How does a binder grip a largely helical surface where aromatic and aliphatic side chains lie among polar and charged ones? It must cover the greasy parts without stranding groups that would rather face water. Here the binder is a nanobody, and the target is known as Group-specific protein.

Target sequence: MRSVQDALYNWLTIKTVAEARPDDSAAKETYLLFQNMVYEEHKLRNVEVEKNEEMYLITYEINGERKSARFPLEAIDCFLDQMNREPEKYK

Starting nanobody: QLQLVESGGGLVQAGGSMRLSCAASGTIKYFPVGWHRQAPGKQRELVAKIYLGKGDYDDSVKGRFTISRDNTKNTVYLQMNSLKVEDTAVYYCAAGLPAFGEEAYWGQGTQVTVSS

A model of the two together, with the target as the first chain:
Amino acid sequence: MRSVQDALYNWLTIKTVAEARPDDSAAKETYLLFQNMVYEEHKLRNVEVEKNEEMYLITYEINGERKSARFPLEAIDCFLDQMNREPEKYK
Amino acid sequence: QLQLVESGGGLVQAGGSMRLSCAASGTIKYFPVGWHRQAPGKQRELVAKIYLGKGDYDDSVKGRFTISRDNTKNTVYLQMNSLKVEDTAVYYCAAGLPAFGEEAYWGQGTQVTVSS
């Protein structure tokens, strides 16, 4: 069973990868899959992402309530950072 | 929505080799993908996992099994060498979530039987 927290974490992680690699159709396809989990499976609405010096903040609406989720920058950016360190592995 | 289908199982003599395939209905490039097995009366256990080109193995299969991936075919392979009777099980392919080790998509399994 996938929680809202897990769905947002995976969605945000792949979002950073897809944005950094606009020509990577696999990243885009994976992003759309996780986006569908956020919006269609978990029924989140008005999902907004903010980033500061320490954290990503996601605010969203579920069941008429405004809620938030926070992730350290390192926790989200680790995929992209790993890919940038080993670019030939992720062609 | 992502579907996984295993193939390549069957009967093999101890000491022999077999290659399992796990075909995905969409891209699996950004998913950790693993092979699990379940012997009769036992719990399902992780055998091998591949993520971003790096394979990790259970100690019972190190040096004998190799996991690999072909992203152009959306397929993950498990090459099994030096098979033992204790390798007999149903083998399942599973794709996990990138940030957590929880498997999100499972195949229906393929039987591997190793005879002595």
């Amino acid at each position: 069973m996938r929680s809202v927290q897990d769905a947002l974490y995976n969605w945000l992680t792949i979002k950073t990868v897809a944005e950094a690699r606009p020509d990577d159709s696999a990243a885009k396809e994976t992003y759309l899959l996780f986006q569908n989990m956020v919006y269609e499976e978990h029924k989140l609405r008005n999902v907004e992402v903010e980033k500061n010096e320490e954290m990503y903040l996601i605010t969203y609406e579920i069941n008429g309530e405004r809620k938030s989720a926070r992730f350290p920058l390192e926790a989200i950016d680790c995929f992209l950072d790993q890919m940038n360190r080993e670019p030939e592995k992720y062609k | 929505q992502l579907q996984l289908v295993e193939s390549g199982g069957g009967l093999v003599q101890a000491g022999g080799s077999m290659r399992l395939s796990c075909a995905a209905s969409g891209t699996i490039k950004y998913f950790p993908v693993g092979w699990h097995r379940q012997a009769p009366g036992k719990q399902r256990e992780l055998v091998a996992k591949i993520y971003l080109g790096k394979g990790d193995y259970d100690d019972s299969v190190k040096g004998r099994f190799t996991i690999s991936r072909d992203n152009t075919k959306n397929t993950v392979y498990l090459q099994m060498n030096s098979l033992k009777v204790e390798d007999t099980a149903v083998y399942y392919c599973a794709a996990g979530l990138p940030a957590f080790g929880e498997e999100a998509y499972w195949g229906q399994g393929t039987q591997v039987t190793v005879s002595s």

Residues are numbered sequentially along each chain, not by an antibody scheme, and CDR1 to CDR3 are the nanobody's binding loops. All structures and outcomes are computed, and none has been confirmed by experiment. Each variant is built on and compared with the baseline, the best design so far.

Is Leu52Trp, in CDR2, expected to enhance or reduce affinity?

It is expected to enhance it, and joins the baseline. Leucine rests against target Tyr90 alone, whereas tryptophan also reaches target Phe79 and Met83. Broader coverage of this hydrophobic patch seems to outweigh the contact lost between binder Phe100 and target Tyr9.

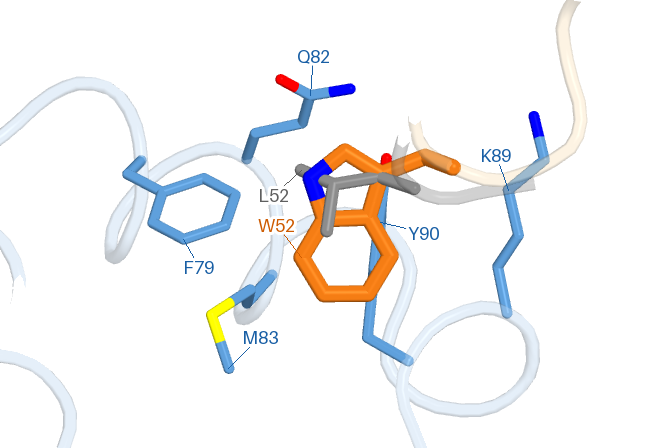
Leu52Trp near target Phe79, Met83 and Tyr90, with the old side chain gray, the new one orange and target residues blue. Here and below, any dashes link polar atoms that lie close in one sampled model; a bond that most other predictions lack is treated as absent in the text.

Suppose Pro98Leu is introduced into CDR3. What happens to binding?

It is predicted to improve, and the replacement is kept. In the baseline, proline only grazes target Asn10, while leucine lies against Asp6, Tyr9 and Asn10. Its longer reach along this helix may explain the gain, although binder Tyr51 loses touch with target Phe79.

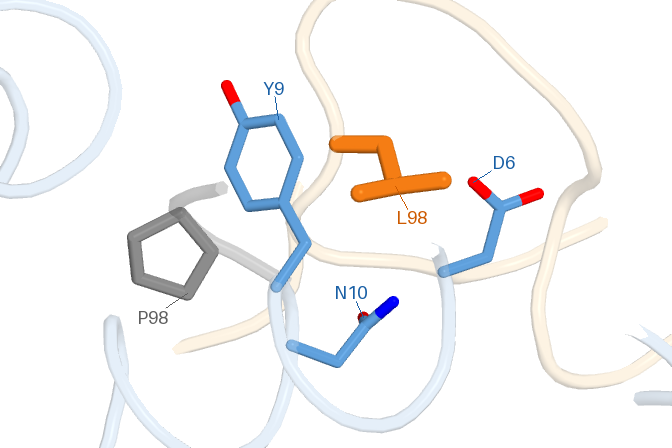
Pro98Leu near target Asp6, Tyr9 and Asn10, with the old binder laid onto the new pose.

How does Phe31Ser, in CDR1, alter the interaction with the target?

The modelled interaction is diminished, so phenylalanine stays. Its ring covers target Thr30, Leu33 and Phe34, whereas serine finds no lasting partner. A small polar group probably leaves this greasy stretch exposed, and binder Tyr51's return to target Phe79 does not compensate.

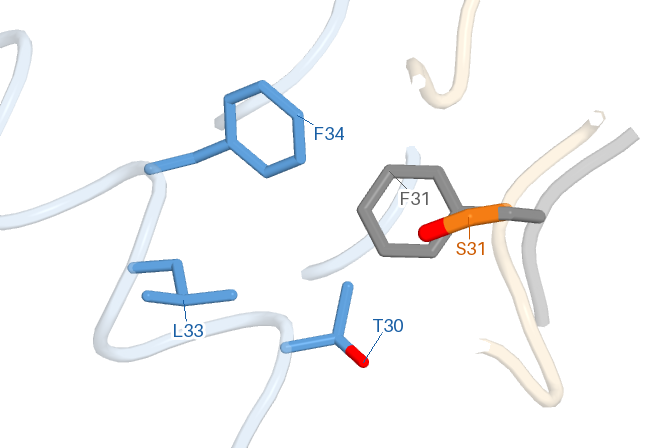
Phe31Ser beside target Thr30, Leu33 and Phe34.

Are Lys29Arg in CDR1 and Leu97Tyr and Gly101Lys in CDR3 together expected to enhance or reduce affinity?

They are expected to reduce it sharply, and the baseline stands. The pose shifts. Tyrosine at 97 keeps target Asn10 and Phe34 and reaches Met37, but gives up Thr13, Ile14, Phe79 and a backbone hydrogen bond to Asn10. Binder Arg29 preserves the salt bridge to target Asp24, and Lys101 holds nothing steadily. The losses at 97 are a plausible cause, though not an isolated one.

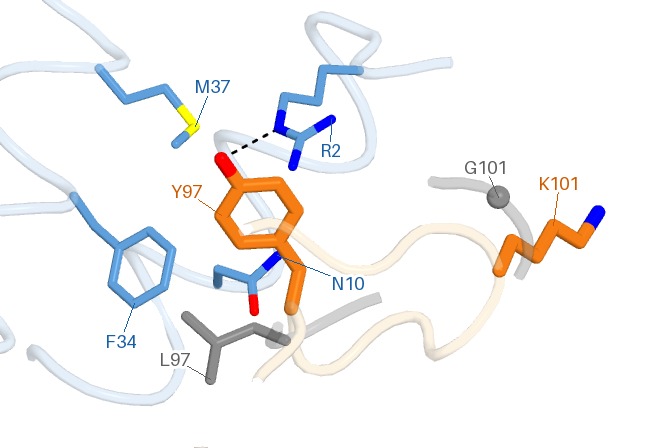
Leu97Tyr and Gly101Lys with target Arg2, Asn10, Phe34 and Met37, the old binder laid onto the new pose.

Suppose Phe31Met and Gly101Arg are introduced together. What happens to binding?

Little change is predicted, and neither is kept. Methionine retains only target Phe34 among the ring's partners, while arginine makes no stable contact where glycine brushed target Asp6. Binder Leu2 and Tyr105 now cover target Leu33, perhaps making up the difference.

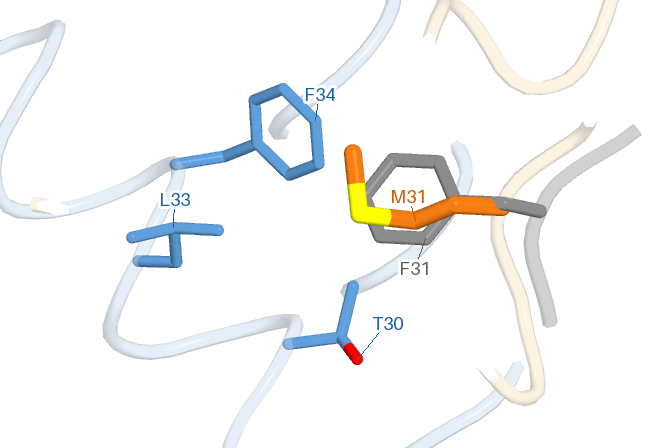
Phe31Met beside target Thr30, Leu33 and Phe34.

How do Leu98Pro and Ala104Pro, both in CDR3, alter the interaction?

The computed interaction is greatly diminished, and both are dropped. Proline at 98 trades target Asp6, Tyr9 and Asn10 for Phe34, while position 104 leaves Phe34 and merely skims target Arg2. Undoing the earlier gain probably contributes, and the second proline may constrain the loop further.

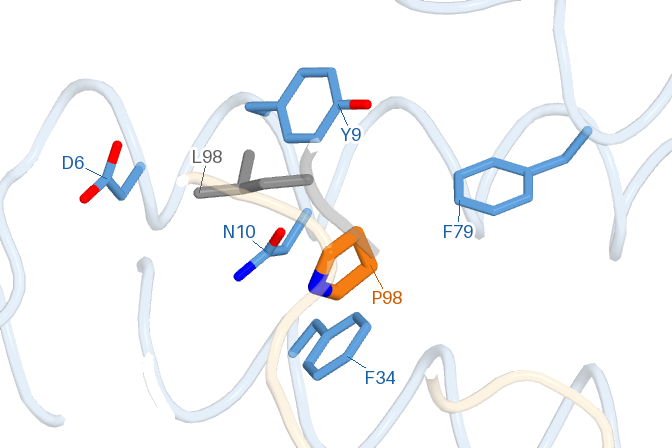
Leu98Pro with target Asp6, Tyr9, Asn10 and Phe34.

Are Ala99Ser and Tyr105Arg, in CDR3, expected to raise or lower affinity?

They are expected to lower it greatly, so the baseline holds. In a shifted pose, position 99 moves from the edge of target Tyr9 to hydrogen-bond with the backbone of Met1 and Arg2. Arginine loses tyrosine's contact with target Phe34, and CDR1 loses contacts with target Ala26 and Glu29. The new bonds apparently cannot pay for this rearrangement.

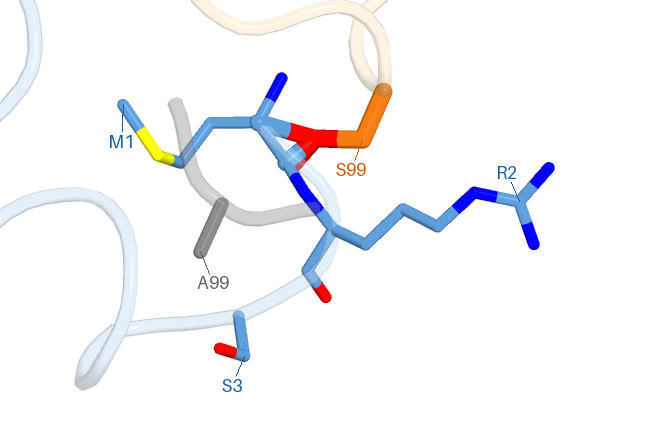
Ala99Ser near target Met1, Arg2 and Ser3, with the old binder laid onto the new pose.

Suppose CDR3 receives Glu102Ile. What happens to binding?

It is predicted to weaken, and glutamate stays. Glutamate sits near the like charge of target Asp6 but also forms a backbone hydrogen bond with it. Isoleucine instead leans on target Arg2 and makes its backbone bond there. Removing a repulsion ought to help, so the contacts do not readily explain this result.

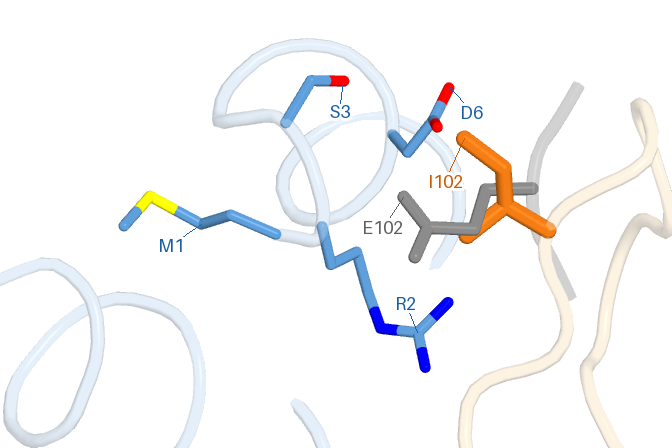
Glu102Ile near target Met1, Arg2, Ser3 and Asp6.

How do Tyr30Phe in CDR1 and Ala99Val and Tyr105Arg in CDR3 alter the interaction?

The predicted interaction is greatly diminished, and the variant is discarded. It cannot be placed reliably on the target, so its contacts are unknown. Baseline Tyr30 hydrogen-bonds to target Arg21 and Asp24, so losing its hydroxyl could matter, but Tyr105Arg also appears in an earlier poor variant.

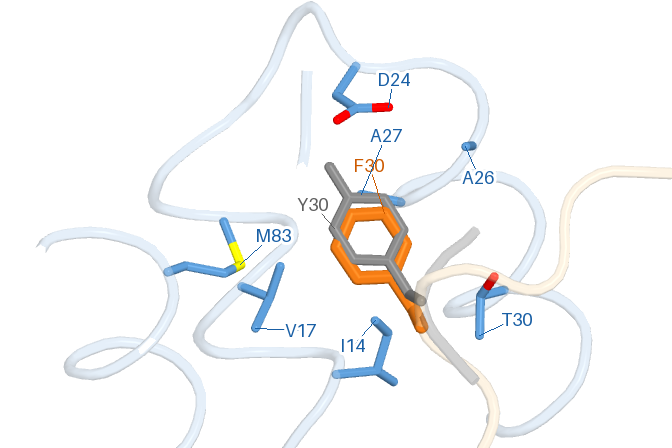
Tyr30Phe with target Ile14, Val17, Asp24 and Met83.

Are Pro32Val, Trp52Phe and Glu103Asp, one in each loop, expected to enhance or reduce affinity?

They are expected to enhance it, and all enter the baseline. Phenylalanine at 52 lies against target Met83 and Tyr90, without tryptophan's hydrogen bond to Tyr90. Positions 32 and 52 both release target Phe79, which binder Tyr51 takes up. Neither Val32 nor Asp103 touches the target steadily, and the contacts leave the source of the gain unclear.

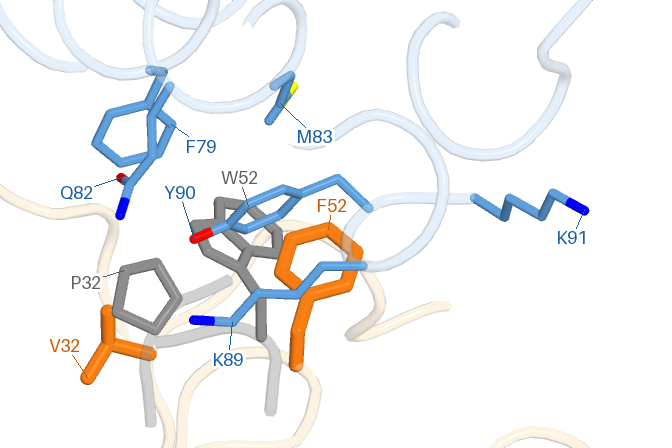
Trp52Phe and Pro32Val with target Phe79, Met83 and Tyr90.

Suppose Tyr30Trp, Leu97Ile and Tyr105Lys arrive together. What happens to binding?

It is predicted to weaken severely, and none is kept. Tryptophan reaches more of the target, including Tyr90, but loses the hydrogen bond to Arg21. Isoleucine lets go of target Ile14, and lysine settles against target Met37. A poorer fit at 30 or 97 is plausible, though the effects cannot be separated.

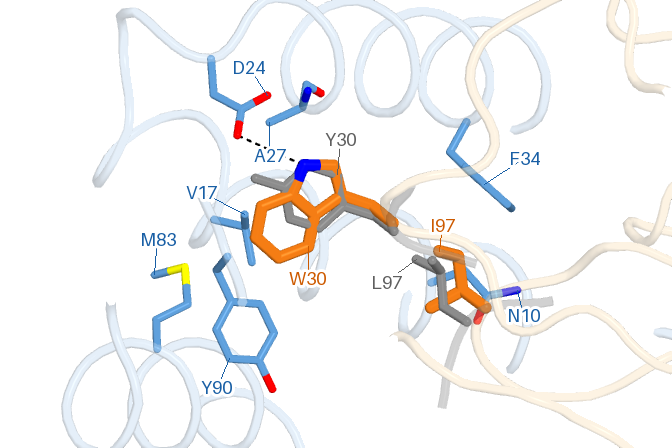
Tyr30Trp and Leu97Ile with target Asn10, Asp24, Phe34 and Tyr90.

How do Lys29Asp, Tyr30Arg and Leu98Glu alter the interaction?

The modelled interaction is diminished, leaving the baseline unchanged. The salt bridge to target Asp24 passes from binder position 29 to Arg30, which sits near the positive target Arg21 and abandons Ile14 and Val17. Binder Glu98 gains hydrogen bonds to target Asn10 and Thr13, apparently too little to offset the changes in CDR1.

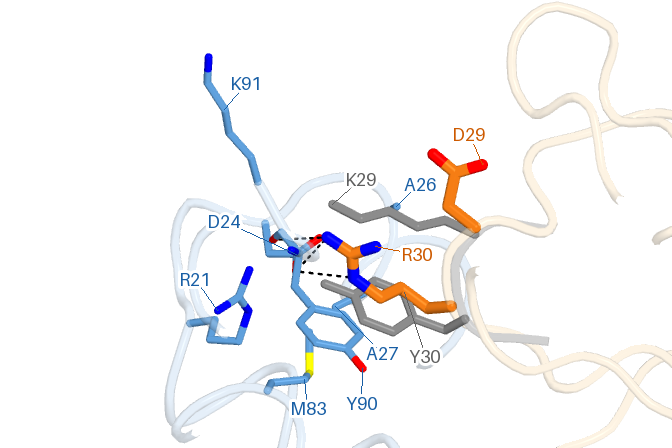
Tyr30Arg and Lys29Asp with target Arg21, Asp24 and Ala26.

Is Asp56Glu, in CDR2, expected to raise or lower affinity?

It is expected to do neither, and is not adopted. Neither side chain engages the target steadily, so lengthening it while keeping the charge probably matters little.

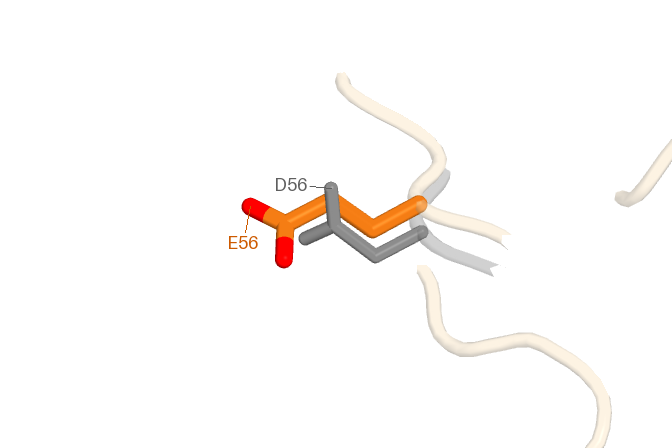
Asp56Glu, with no target residue close enough to draw.

Suppose Phe31Leu, Leu98Gly and Ala99Ile are introduced. What happens to binding?

Hardly any change is predicted, and the baseline remains. Position 31 loosens its hold on target Thr30, Leu33 and Phe34, position 98 leaves target Phe79, and position 99 only brushes target Tyr9. Binder Leu2 and Tyr105 pick up target Leu33, with Tyr105 also reaching Met37, which may compensate.

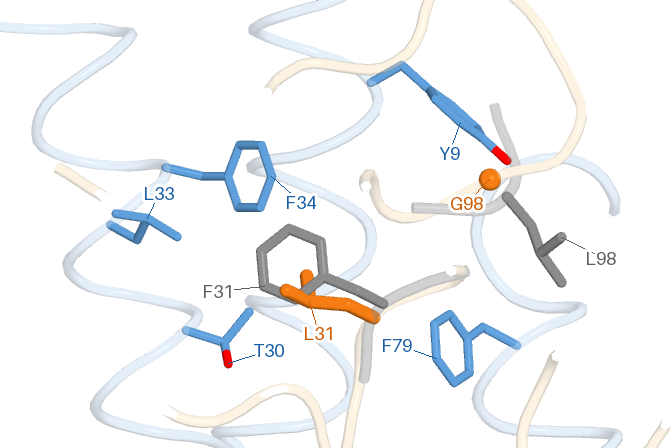
Phe31Leu and Leu98Gly with target Tyr9, Thr30, Leu33, Phe34 and Phe79.

How do Gly96Ser and Leu97Phe, in CDR3, alter the interaction?

The computed interaction is enhanced, and both join the baseline. Phenylalanine keeps leucine's contacts with target Asn10, Ile14, Phe34 and Phe79 and adds Thr13, suggesting a fuller fit. Binder Asp103 also gains a salt bridge and a backbone hydrogen bond with target Arg2. Serine has no steady target partner but could shape the loop, so the credit belongs to the pair.

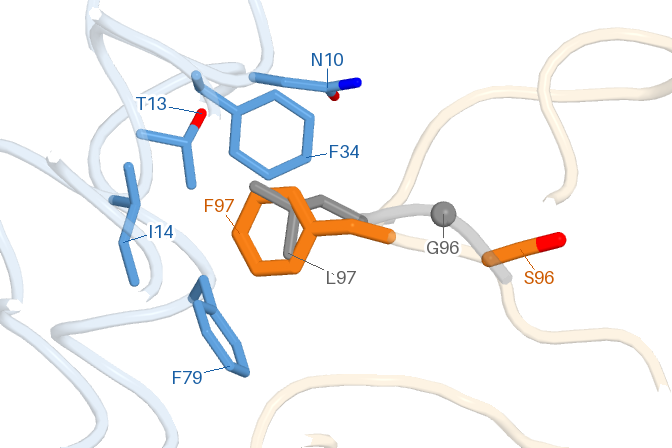
Leu97Phe and Gly96Ser with target Asn10, Thr13, Ile14, Phe34 and Phe79.

Are Tyr30Trp in CDR1 and Tyr51Leu in CDR2 expected to enhance or reduce affinity?

They are expected to reduce it sharply, and are dropped. Tryptophan again touches more of the target, but now loses the hydrogen bonds to both Arg21 and Asp24. Leucine at 51 gives up target Phe79. Extra bulk seems a poor trade for these contacts, though either replacement could be responsible.

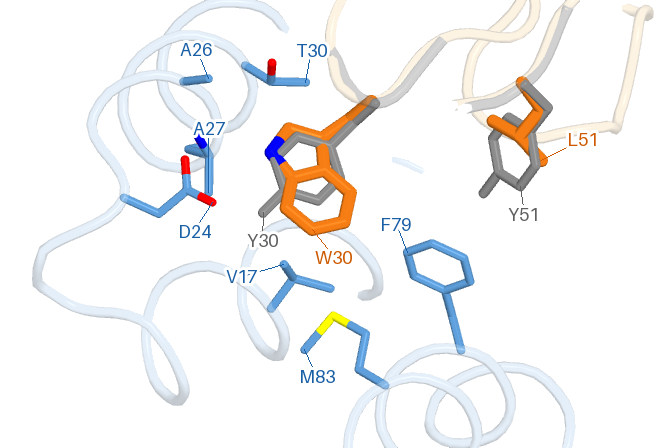
Tyr30Trp and Tyr51Leu with target Val17, Asp24, Phe79 and Met83.

Suppose Tyr105Leu is introduced into CDR3. What happens to binding?

It is predicted to stay much the same, and tyrosine is retained. The ring only skims target Arg2, Leu33, Phe34 and Met37, so leucine's lack of stable contact presumably costs little.

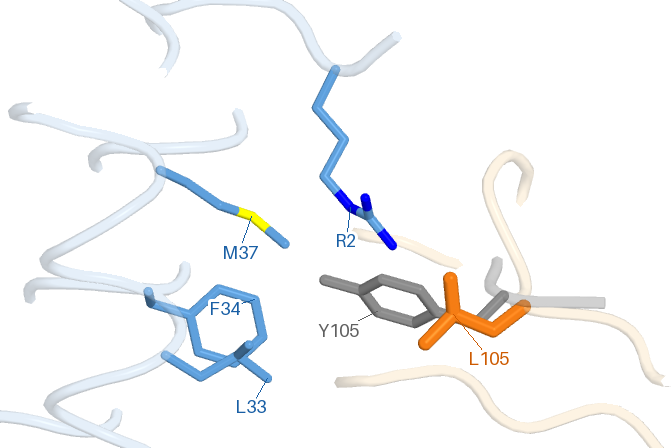
Tyr105Leu with target Arg2, Leu33, Phe34 and Met37.

Which design comes out best overall?

It carries Pro32Val, Leu52Phe, Gly96Ser, Leu97Phe, Pro98Leu and Glu103Asp. Its interface is modelled with confidence, and its predicted binding is far better than that of the starting nanobody.

Final nanobody: QLQLVESGGGLVQAGGSMRLSCAASGTIKYFVVGWHRQAPGKQRELVAKIYFGKGDYDDSVKGRFTISRDNTKNTVYLQMNSLKVEDTAVYYCAASFLAFGEDAYWGQGTQVTVSS

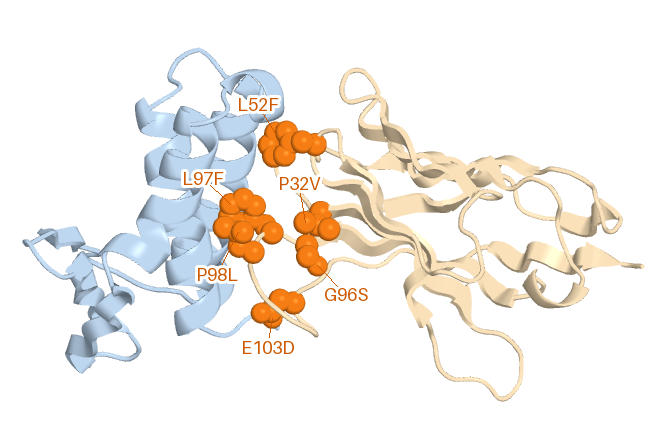
The final complex, with the target pale blue, the binder pale orange and side chains that differ from the start as orange spheres.

What does this target want from a binder?

The predictions favor hydrophobic packing bordered by well-placed polar contacts. In CDR1 they favor tyrosine at 30, which lies against target Val17, Ala26, Ala27, Phe79 and Met83 and hydrogen-bonds to Arg21 and Asp24. Every variant replacing it fares worse, though each has other changes too. Binder Lys29 pairs with target Asp24, and binder Thr27 with target Glu29 through a backbone bond. Position 31 suits a hydrophobic side chain facing target Phe34, with methionine and leucine tolerated in combinations.

In CDR2, aromatic rings at 51 and 52 are favored against target Phe79 and Tyr90. In CDR3, the preferred arrangement places Phe97, accompanied by Ser96, among target Ile14, Phe34 and Phe79, and pairs binder Asp103 with target Arg2. Leucine is preferred to proline at 98, though glycine is tolerated in one combination.

The predictions argue against serine at 31 and isoleucine at 102. Less certainly, because these appear only in combinations, they disfavor tryptophan at 30, tyrosine or isoleucine at 97, proline at 104 and a positive charge at 105. Touching more of the target does not by itself improve predicted binding.